The binder, a nanobody, covers a mostly helical surface of a bacterial DUF3151 domain-containing protein. That surface combines exposed leucine, isoleucine and phenylalanine side chains with polar residues and neighbouring loops. All structures and outcomes here are computed, not measured.

Target: MAKDPSDVSAPDQENAGEGVVLADSSVISALSAQGREHFNDVAKDHLNSPLVWALLAEGALLTGSESSDMAAYSYASTGVFLGRQLLEEAGWEPGDTLLWQHLPNQGLIRAMRARAQAARRLGAEEESTQLWADLEELCPDLPQ

Starting nanobody: EVQLVESGGGLVQAGGSLRLSCVASGISFEDSFVAWYRQPPGNERDWVATIFGTTPAYADSVKGRFTVSRDNAKNTLYLQMNSLEPEDTATYYCWDFQRDIWGQGTLVTVSS

Structure prediction before any mutation:
Amino acid sequence: MAKDPSDVSAPDQENAGEGVVLADSSVISALSAQGREHFNDVAKDHLNSPLVWALLAEGALLTGSESSDMAAYSYASTGVFLGRQLLEEAGWEPGDTLLWQHLPNQGLIRAMRARAQAARRLGAEEESTQLWADLEELCPDLPQ
Amino acid sequence: EVQLVESGGGLVQAGGSLRLSCVASGISFEDSFVAWYRQPPGNERDWVATIFGTTPAYADSVKGRFTVSRDNAKNTLYLQMNSLEPEDTATYYCWDFQRDIWGQGTLVTVSS
Repeated sequence: MAKDPSDVSAPDQENAGEGVVLADSSVISALSAQGREHFNDVAKDHLNSPLVWALLAEGALLTGSESSDMAAYSYASTGVFLGRQLLEEAGWEPGDTLLWQHLPNQGLIRAMRARAQAARRLGAEEESTQLWADLEELCPDLPQ
Repeated sequence: EVQLVESGGGLVQAGGSLRLSCVASGISFEDSFVAWYRQPPGNERDWVATIFGTTPAYADSVKGRFTVSRDNAKNTLYLQMNSLEPEDTATYYCWDFQRDIWGQGTLVTVSS
């Protein structure tokens, strides 16, 4: 009952209007339970989560120094790498969407956005422009 | 400038209810990781509840009694506190994780 394989549906027809949903781990409870401690302690327990890396990148961008922008780029690139693995595991095909409204998707989406922002600050304008274009195509409901 | 402003605190008898609000300016709550914390007198701040996307999470001490929610149109985070006990007495804060910004706090006092 609890492990019924029939719960794994054929994705393409049912997901056409809602897009793909990634299997990113939820770290919200872990962040909240240990939030009085530094975020890095939580991150150590969830190194495979694109969301963890995206949040680190976003924090580094808010600091705003060149060294923190370099860190943000690195953190965001890690999140993108991990998130693209989740895309492959979810059966994503070019043209499929990844909706912001699904929390497990936000890790990859946030990582791509953070990487684009860091790239622009670091002078990699062409990379930044391409990442924003990819993101607009991938995530039509991204908040603006 | 980013600002978080809490309100709704006050004096309430044990068993009573209060609803706290946190209004944000300069950020969108839909894009933010925002949480409720509380600081009992003479103690450290403790996590209370978080909402991220549509998924709430609660500290064990408040689960079943408190409900976190938000209204994106009003850019407001809410904390509905029911079945209050004297141990819930604290200054309640909202907190933006990304910016490490706290509101000024709103005092809740639960009398026996």

Numbering is sequential along each chain, with no antibody scheme applied, and substitutions are always in the binder.

## Candidate 1

If Phe33→Thr/Thr50→Ser/Phe52→Leu/Thr55→Glu is introduced, the predicted verdict is severe impairment. In the starting binder, Phe33 (CDR1) rests on target Leu31. In CDR2, Thr50 hydrogen-bonds to target Ser32, Phe52 lies against target Ile28, Leu51, Leu103, Gln106 and Arg110, and Thr55 grazes target Leu103. The variant has no reliable pose, and this candidate cannot separate the four effects.

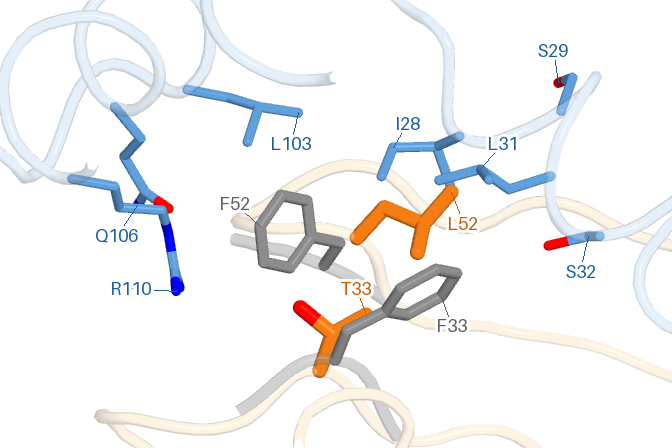
Phe52→Leu and Phe33→Thr on the earlier pose near target Ile28, Leu31 and Leu103, with old side chains gray, new ones orange and target residues blue. Each close-up shows one of several predicted models, with close polar atoms joined by dashes; the text follows the consensus of the predictions, so the two can differ.

## Candidate 2

The interaction made by the Asp31→Gly/Ser32→Ala/Phe52→Asn/Arg99→Phe variant is predicted to lose strength against the starting design. Binder Asp31 had salt bridges to target Arg110 and Arg113, binder Ser32 brushed that same Arg110, and binder Arg99 (CDR3) touched target Leu62. No dependable pose emerges. Polar asparagine in Phe52's largely greasy site is one suspect among several.

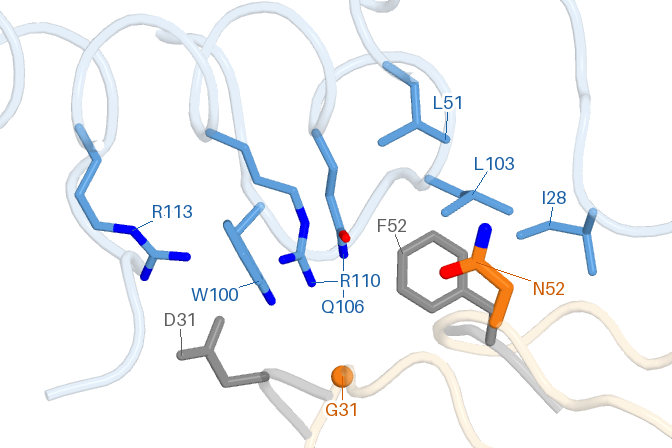
Phe52→Asn and Asp31→Gly on the earlier pose, near target Ile28, Leu103, Arg110 and Arg113.

## Candidate 3

The binder is changed by Phe52→Leu alone, and predicted binding is enhanced. Leucine keeps the contacts with target Ile28 and Leu103 and gives up Leu51, Gln106 and Arg110, while binder framework residue Trp47 gains target Ser29. A smaller aliphatic side chain may let the surfaces settle together better. This becomes the best design so far, and it suggests that candidate 1 suffered from its other substitutions.

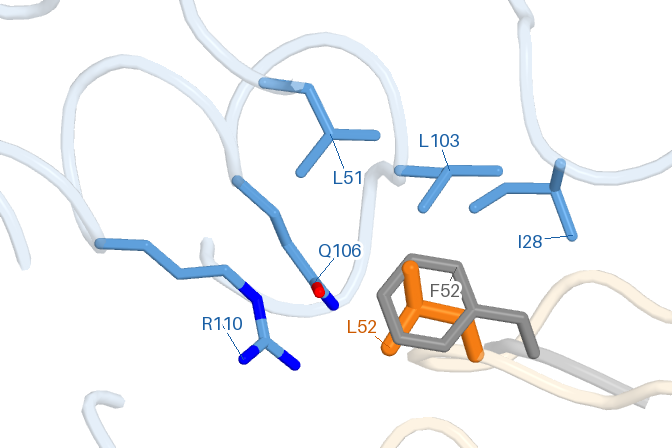
Phe52→Leu among target Ile28, Leu51, Leu103, Gln106 and Arg110.

## Candidate 4

If you make Leu52→Tyr/Trp95→Tyr/Phe97→Leu/Asp100→Trp, predicted binding goes down sharply. Binder residues Trp95, Phe97 and Asp100, all in CDR3, gathered around target Arg36, with Asp100 forming a salt bridge and Phe97 also reaching target Phe39 and Leu55. The variant cannot be placed with confidence. Disturbing that cluster could be responsible, as could a bulky ring at binder position 52.

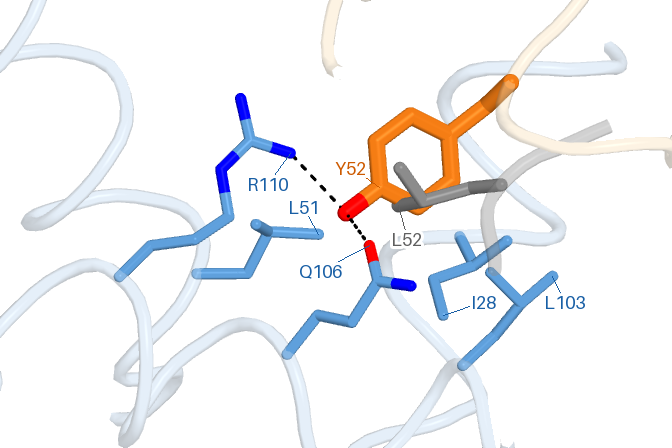
Leu52→Tyr beside target Ile28, Leu51 and Leu103.

## Candidate 5

Seemingly, the Gln98→Asp variant's predicted affinity is far lower than that of the best design so far. Binder Gln98 hydrogen-bonded to target Glu58. Aspartate is shorter, has no side-chain donor and would bring negative charge toward a carboxylate, which plausibly explains why no convincing pose remains.

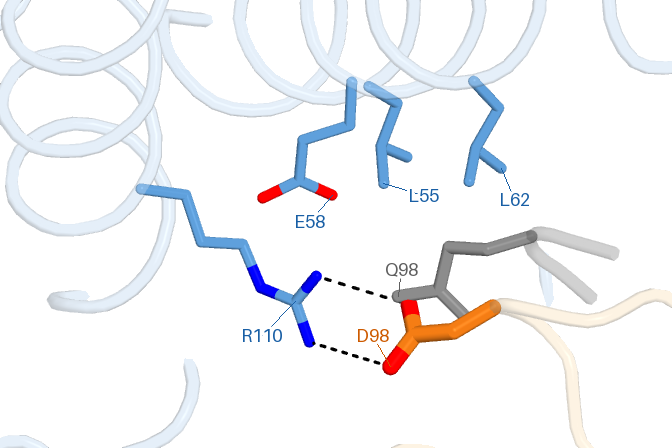
Gln98→Asp near target Leu55, Glu58 and Leu62.

## Candidate 6

In terms of predicted binding, Phe33→Val makes the binder far inferior to the best design so far. In that design, the ring of binder Phe33 spans target Ile28, Leu31 and Leu55. Valine is hydrophobic too, but probably too short to fill this space, and the pose becomes uncertain. Loss of this ring may also have hurt candidate 1.

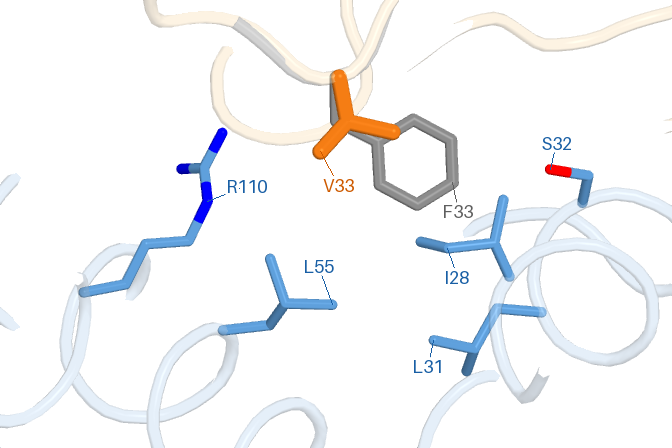
Phe33→Val facing target Ile28, Leu31 and Leu55.

## Candidate 7

If Trp95→Arg is introduced, the computed verdict is a large impairment. Binder Trp95 lay against target Arg36, and an indole is a good partner for an arginine. The substitution would put positive charge beside positive charge and remove a broad packing surface. Either could explain the lack of a trustworthy pose.

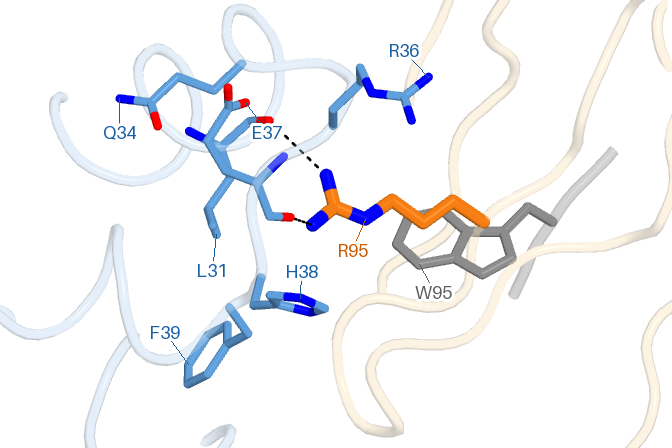
Trp95→Arg near target Gln34, Arg36 and Phe39.

## Candidate 8

The interaction made by the Val34→Leu/Thr54→Asp/Gln98→Leu/Arg99→Tyr variant loses much of its predicted strength against the best design so far. Binder Val34 had no consistent target contact, Thr54 only skimmed target Gln101, and Arg99 leaned on target Leu62. No pose is well defined. Leucine cannot reproduce Gln98's hydrogen bond to target Glu58, making it a suspect, though its effect is not isolated.

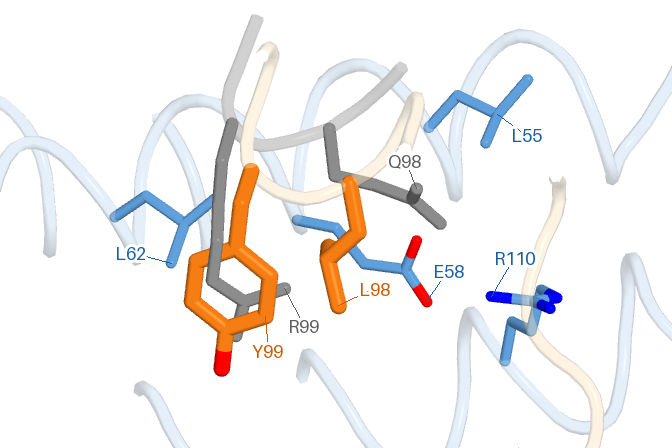
Gln98→Leu and Arg99→Tyr on the earlier pose, near target Glu58 and Leu62.

## Candidate 9

The binder is changed by Asp31→Glu/Leu52→Phe/Thr54→Asp/Gln98→Leu, and a steep fall in predicted binding follows, with no credible pose. Glutamate lengthens the binder side chain that touched target Trp100 and paired with Arg113, while phenylalanine reverses the earlier gain at binder position 52. Thr54→Asp and Gln98→Leu recur from candidate 8, so these results cannot tell them apart.

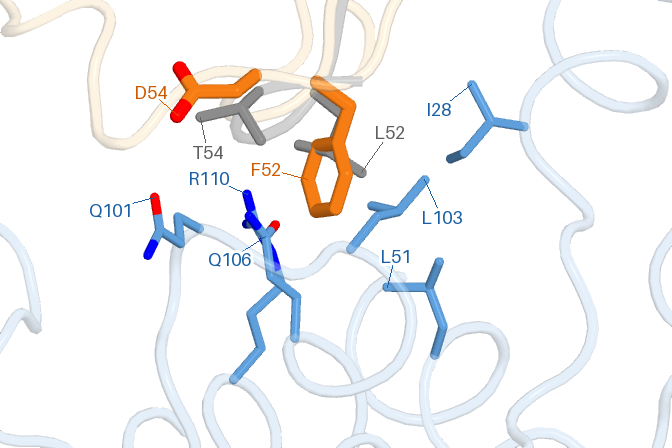
Leu52→Phe and Thr54→Asp on the earlier pose, near target Ile28, Gln101 and Leu103.

## Candidate 10

If you make Thr50→Lys, modelled binding drops heavily. Binder Thr50 both touched target Ile28 and hydrogen-bonded to target Ser32, a mixed role suited to a small side chain with a methyl and a hydroxyl. The variant finds no reliable placement, probably because lysine is too long and its charge costly to bury.

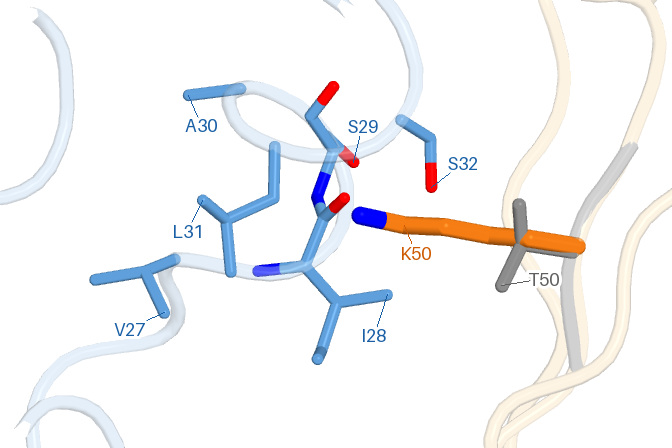
Thr50→Lys on the earlier pose, beside target Ile28 and Ser32.

## Candidate 11

Seemingly, the Thr54→Asp variant's predicted affinity is much higher than that of the best design so far. Where threonine hardly reached target Gln101, aspartate sits against it, with a hydrogen bond between their backbones. It also hydrogen-bonds to target His102 and the backbone of Leu103. A short carboxylate seems well suited to the donors at this loop-to-helix junction.

Elsewhere, binder Glu30 engages target Trp100 and binder Asp31 regains its salt bridge to target Arg110, while binder Thr50 loses touch with target Ile28. Asp54 is carried forward with Leu52, and suspicion in candidates 8 and 9 shifts toward Gln98→Leu.

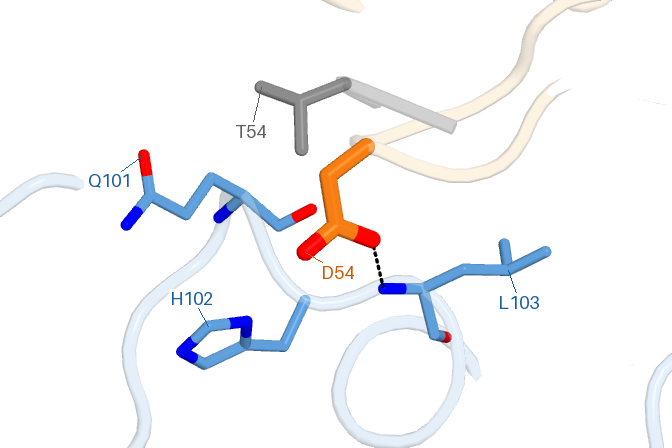
Thr54→Asp with target Gln101, His102 and Leu103.

## Candidate 12

In terms of predicted binding, Phe29→Val/Asp31→Ile/Val34→Leu/Ala57→Val makes the binder superior to the best design so far. Binder Ile31 gives up the salt bridges to target Arg110 and Arg113, keeps the backbone hydrogen bond to Arg110 and gains contact with target Pro143. Binder Val57 meets target Ile28 and Ser29, as alanine did, while binder positions 29 and 34 still make no lasting contact.

Binder Trp95 gains target Gly35, but binder Glu30 lets go of target Trp100, and binder Asp100 loses its salt bridge to target Arg36. Better nonpolar packing may outweigh these losses, though no single substitution can be credited. All four are carried forward.

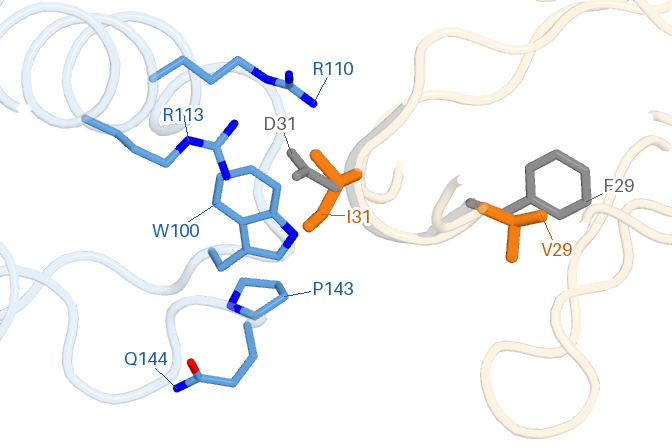
Asp31→Ile and Phe29→Val, with target Trp100, Arg110, Arg113 and Pro143.

## Candidate 13

If Leu52→Lys is introduced, the predicted verdict is major impairment, and the pose is no longer secure. Binder Leu52 nestled against target Ile28 and Leu103. Neither can compensate a charge, so burying lysine there is likely to be expensive.

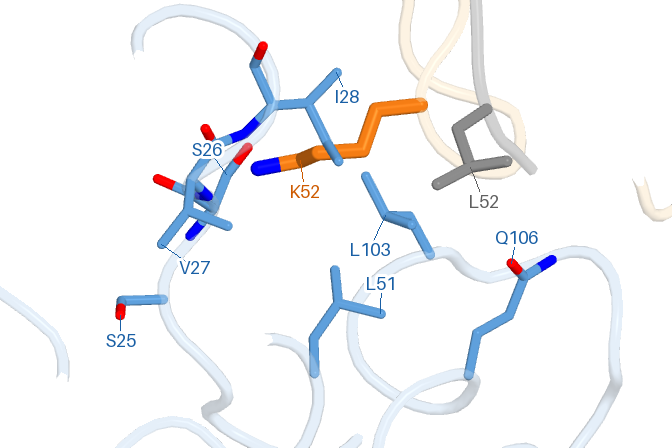
Leu52→Lys on the earlier pose, near target Ile28 and Leu103.

## Candidate 14

The interaction made by the Ile31→Tyr/Gly53→Leu/Thr55→Tyr/Trp95→Leu variant is predicted to be far weaker than that of the best design so far. Larger side chains replace binder Ile31 by target Pro143, Gly53 near target Gln101 and Gln106, and Thr55 on target Leu103. The binder's indole against target Gly35 also disappears. Crowding or lost packing could be at work, but without a dependable pose the cause stays open.

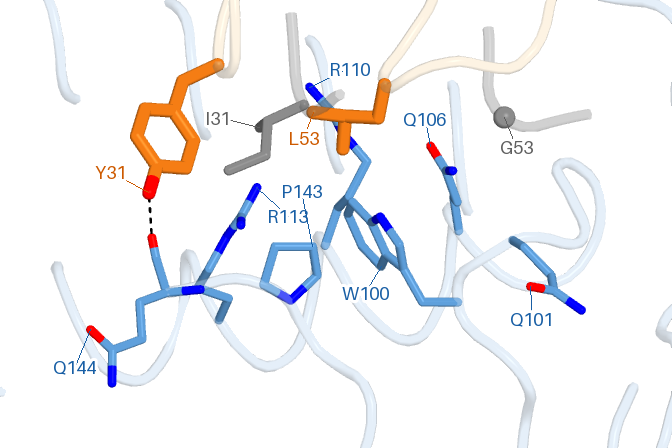
Ile31→Tyr and Gly53→Leu near target Gln101, Gln106, Arg110 and Pro143.

## Candidate 15

The binder is changed by Ile31→Trp/Gly53→Asp/Val57→Ile/Asp100→Phe, and predicted binding is greatly impaired, with no convincing pose. Binder Val57 was already against target Ile28 and Ser29, and binder Asp100 still touched target Arg36. Like candidate 14, this puts an aromatic at binder position 31 and removes Gly53, whose flexibility may help position Asp54. Neither change is tested alone.

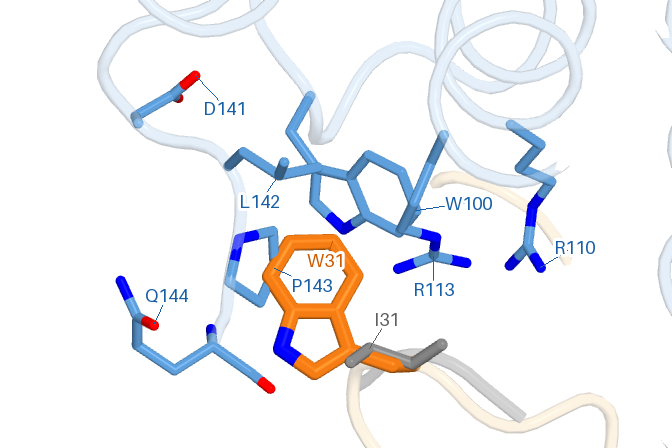
Ile31→Trp on the earlier pose, near target Trp100, Arg110 and Pro143.

## What the target wants from a binder

The best design overall is candidate 12, which carries Phe29→Val/Asp31→Ile/Val34→Leu/Phe52→Leu/Thr54→Asp/Ala57→Val. It has a confidently modelled interface and is predicted to bind far better than the start.

Final sequence: EVQLVESGGGLVQAGGSLRLSCVASGISVEISFLAWYRQPPGNERDWVATILGDTPVYADSVKGRFTVSRDNAKNTLYLQMNSLEPEDTATYYCWDFQRDIWGQGTLVTVSS

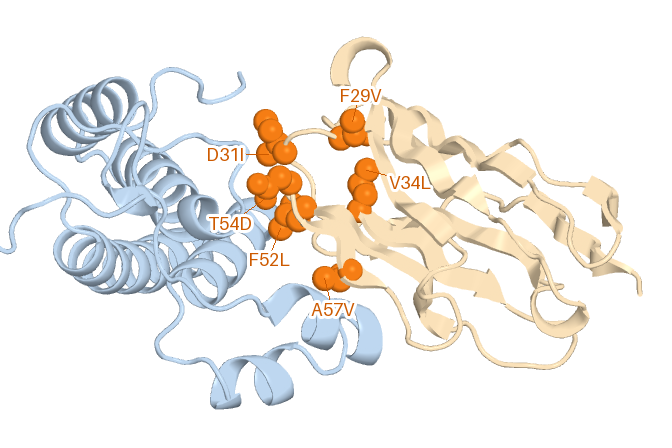
The final complex, with the target pale blue, the binder pale orange and side chains that differ from the start as orange spheres.

The predictions favor well-fitted hydrophobic side chains around target Ile28: binder Phe33, which also reaches target Leu31 and Leu55, and binder Leu52, which bridges to target Leu103. Binder Thr50 adds a compact hydrogen-bonding partner for target Ser32, alongside the framework's Tyr37 and Trp47. The clearest single gain comes from binder Asp54, which grips target Gln101 to Leu103.

In CDR3, the models favor keeping Trp95, Phe97 and Asp100 around target Gly35 and Arg36. They also favor neutral, polar Gln98, which in the final model hydrogen-bonds to target Arg36 and the backbone of Leu55 instead of Glu58. Binder position 31 accommodates aspartate or isoleucine, with its backbone bonded to target Arg110 either way, so its salt bridges appear dispensable.

In the binder, the predictions argue against lysine at 50 or 52, arginine at 95, aspartate at 98 and shrinking Phe33 to valine. Aromatics at 31, leucine at 98 and replacements for Gly53 also look risky, although that evidence comes only from combined substitutions.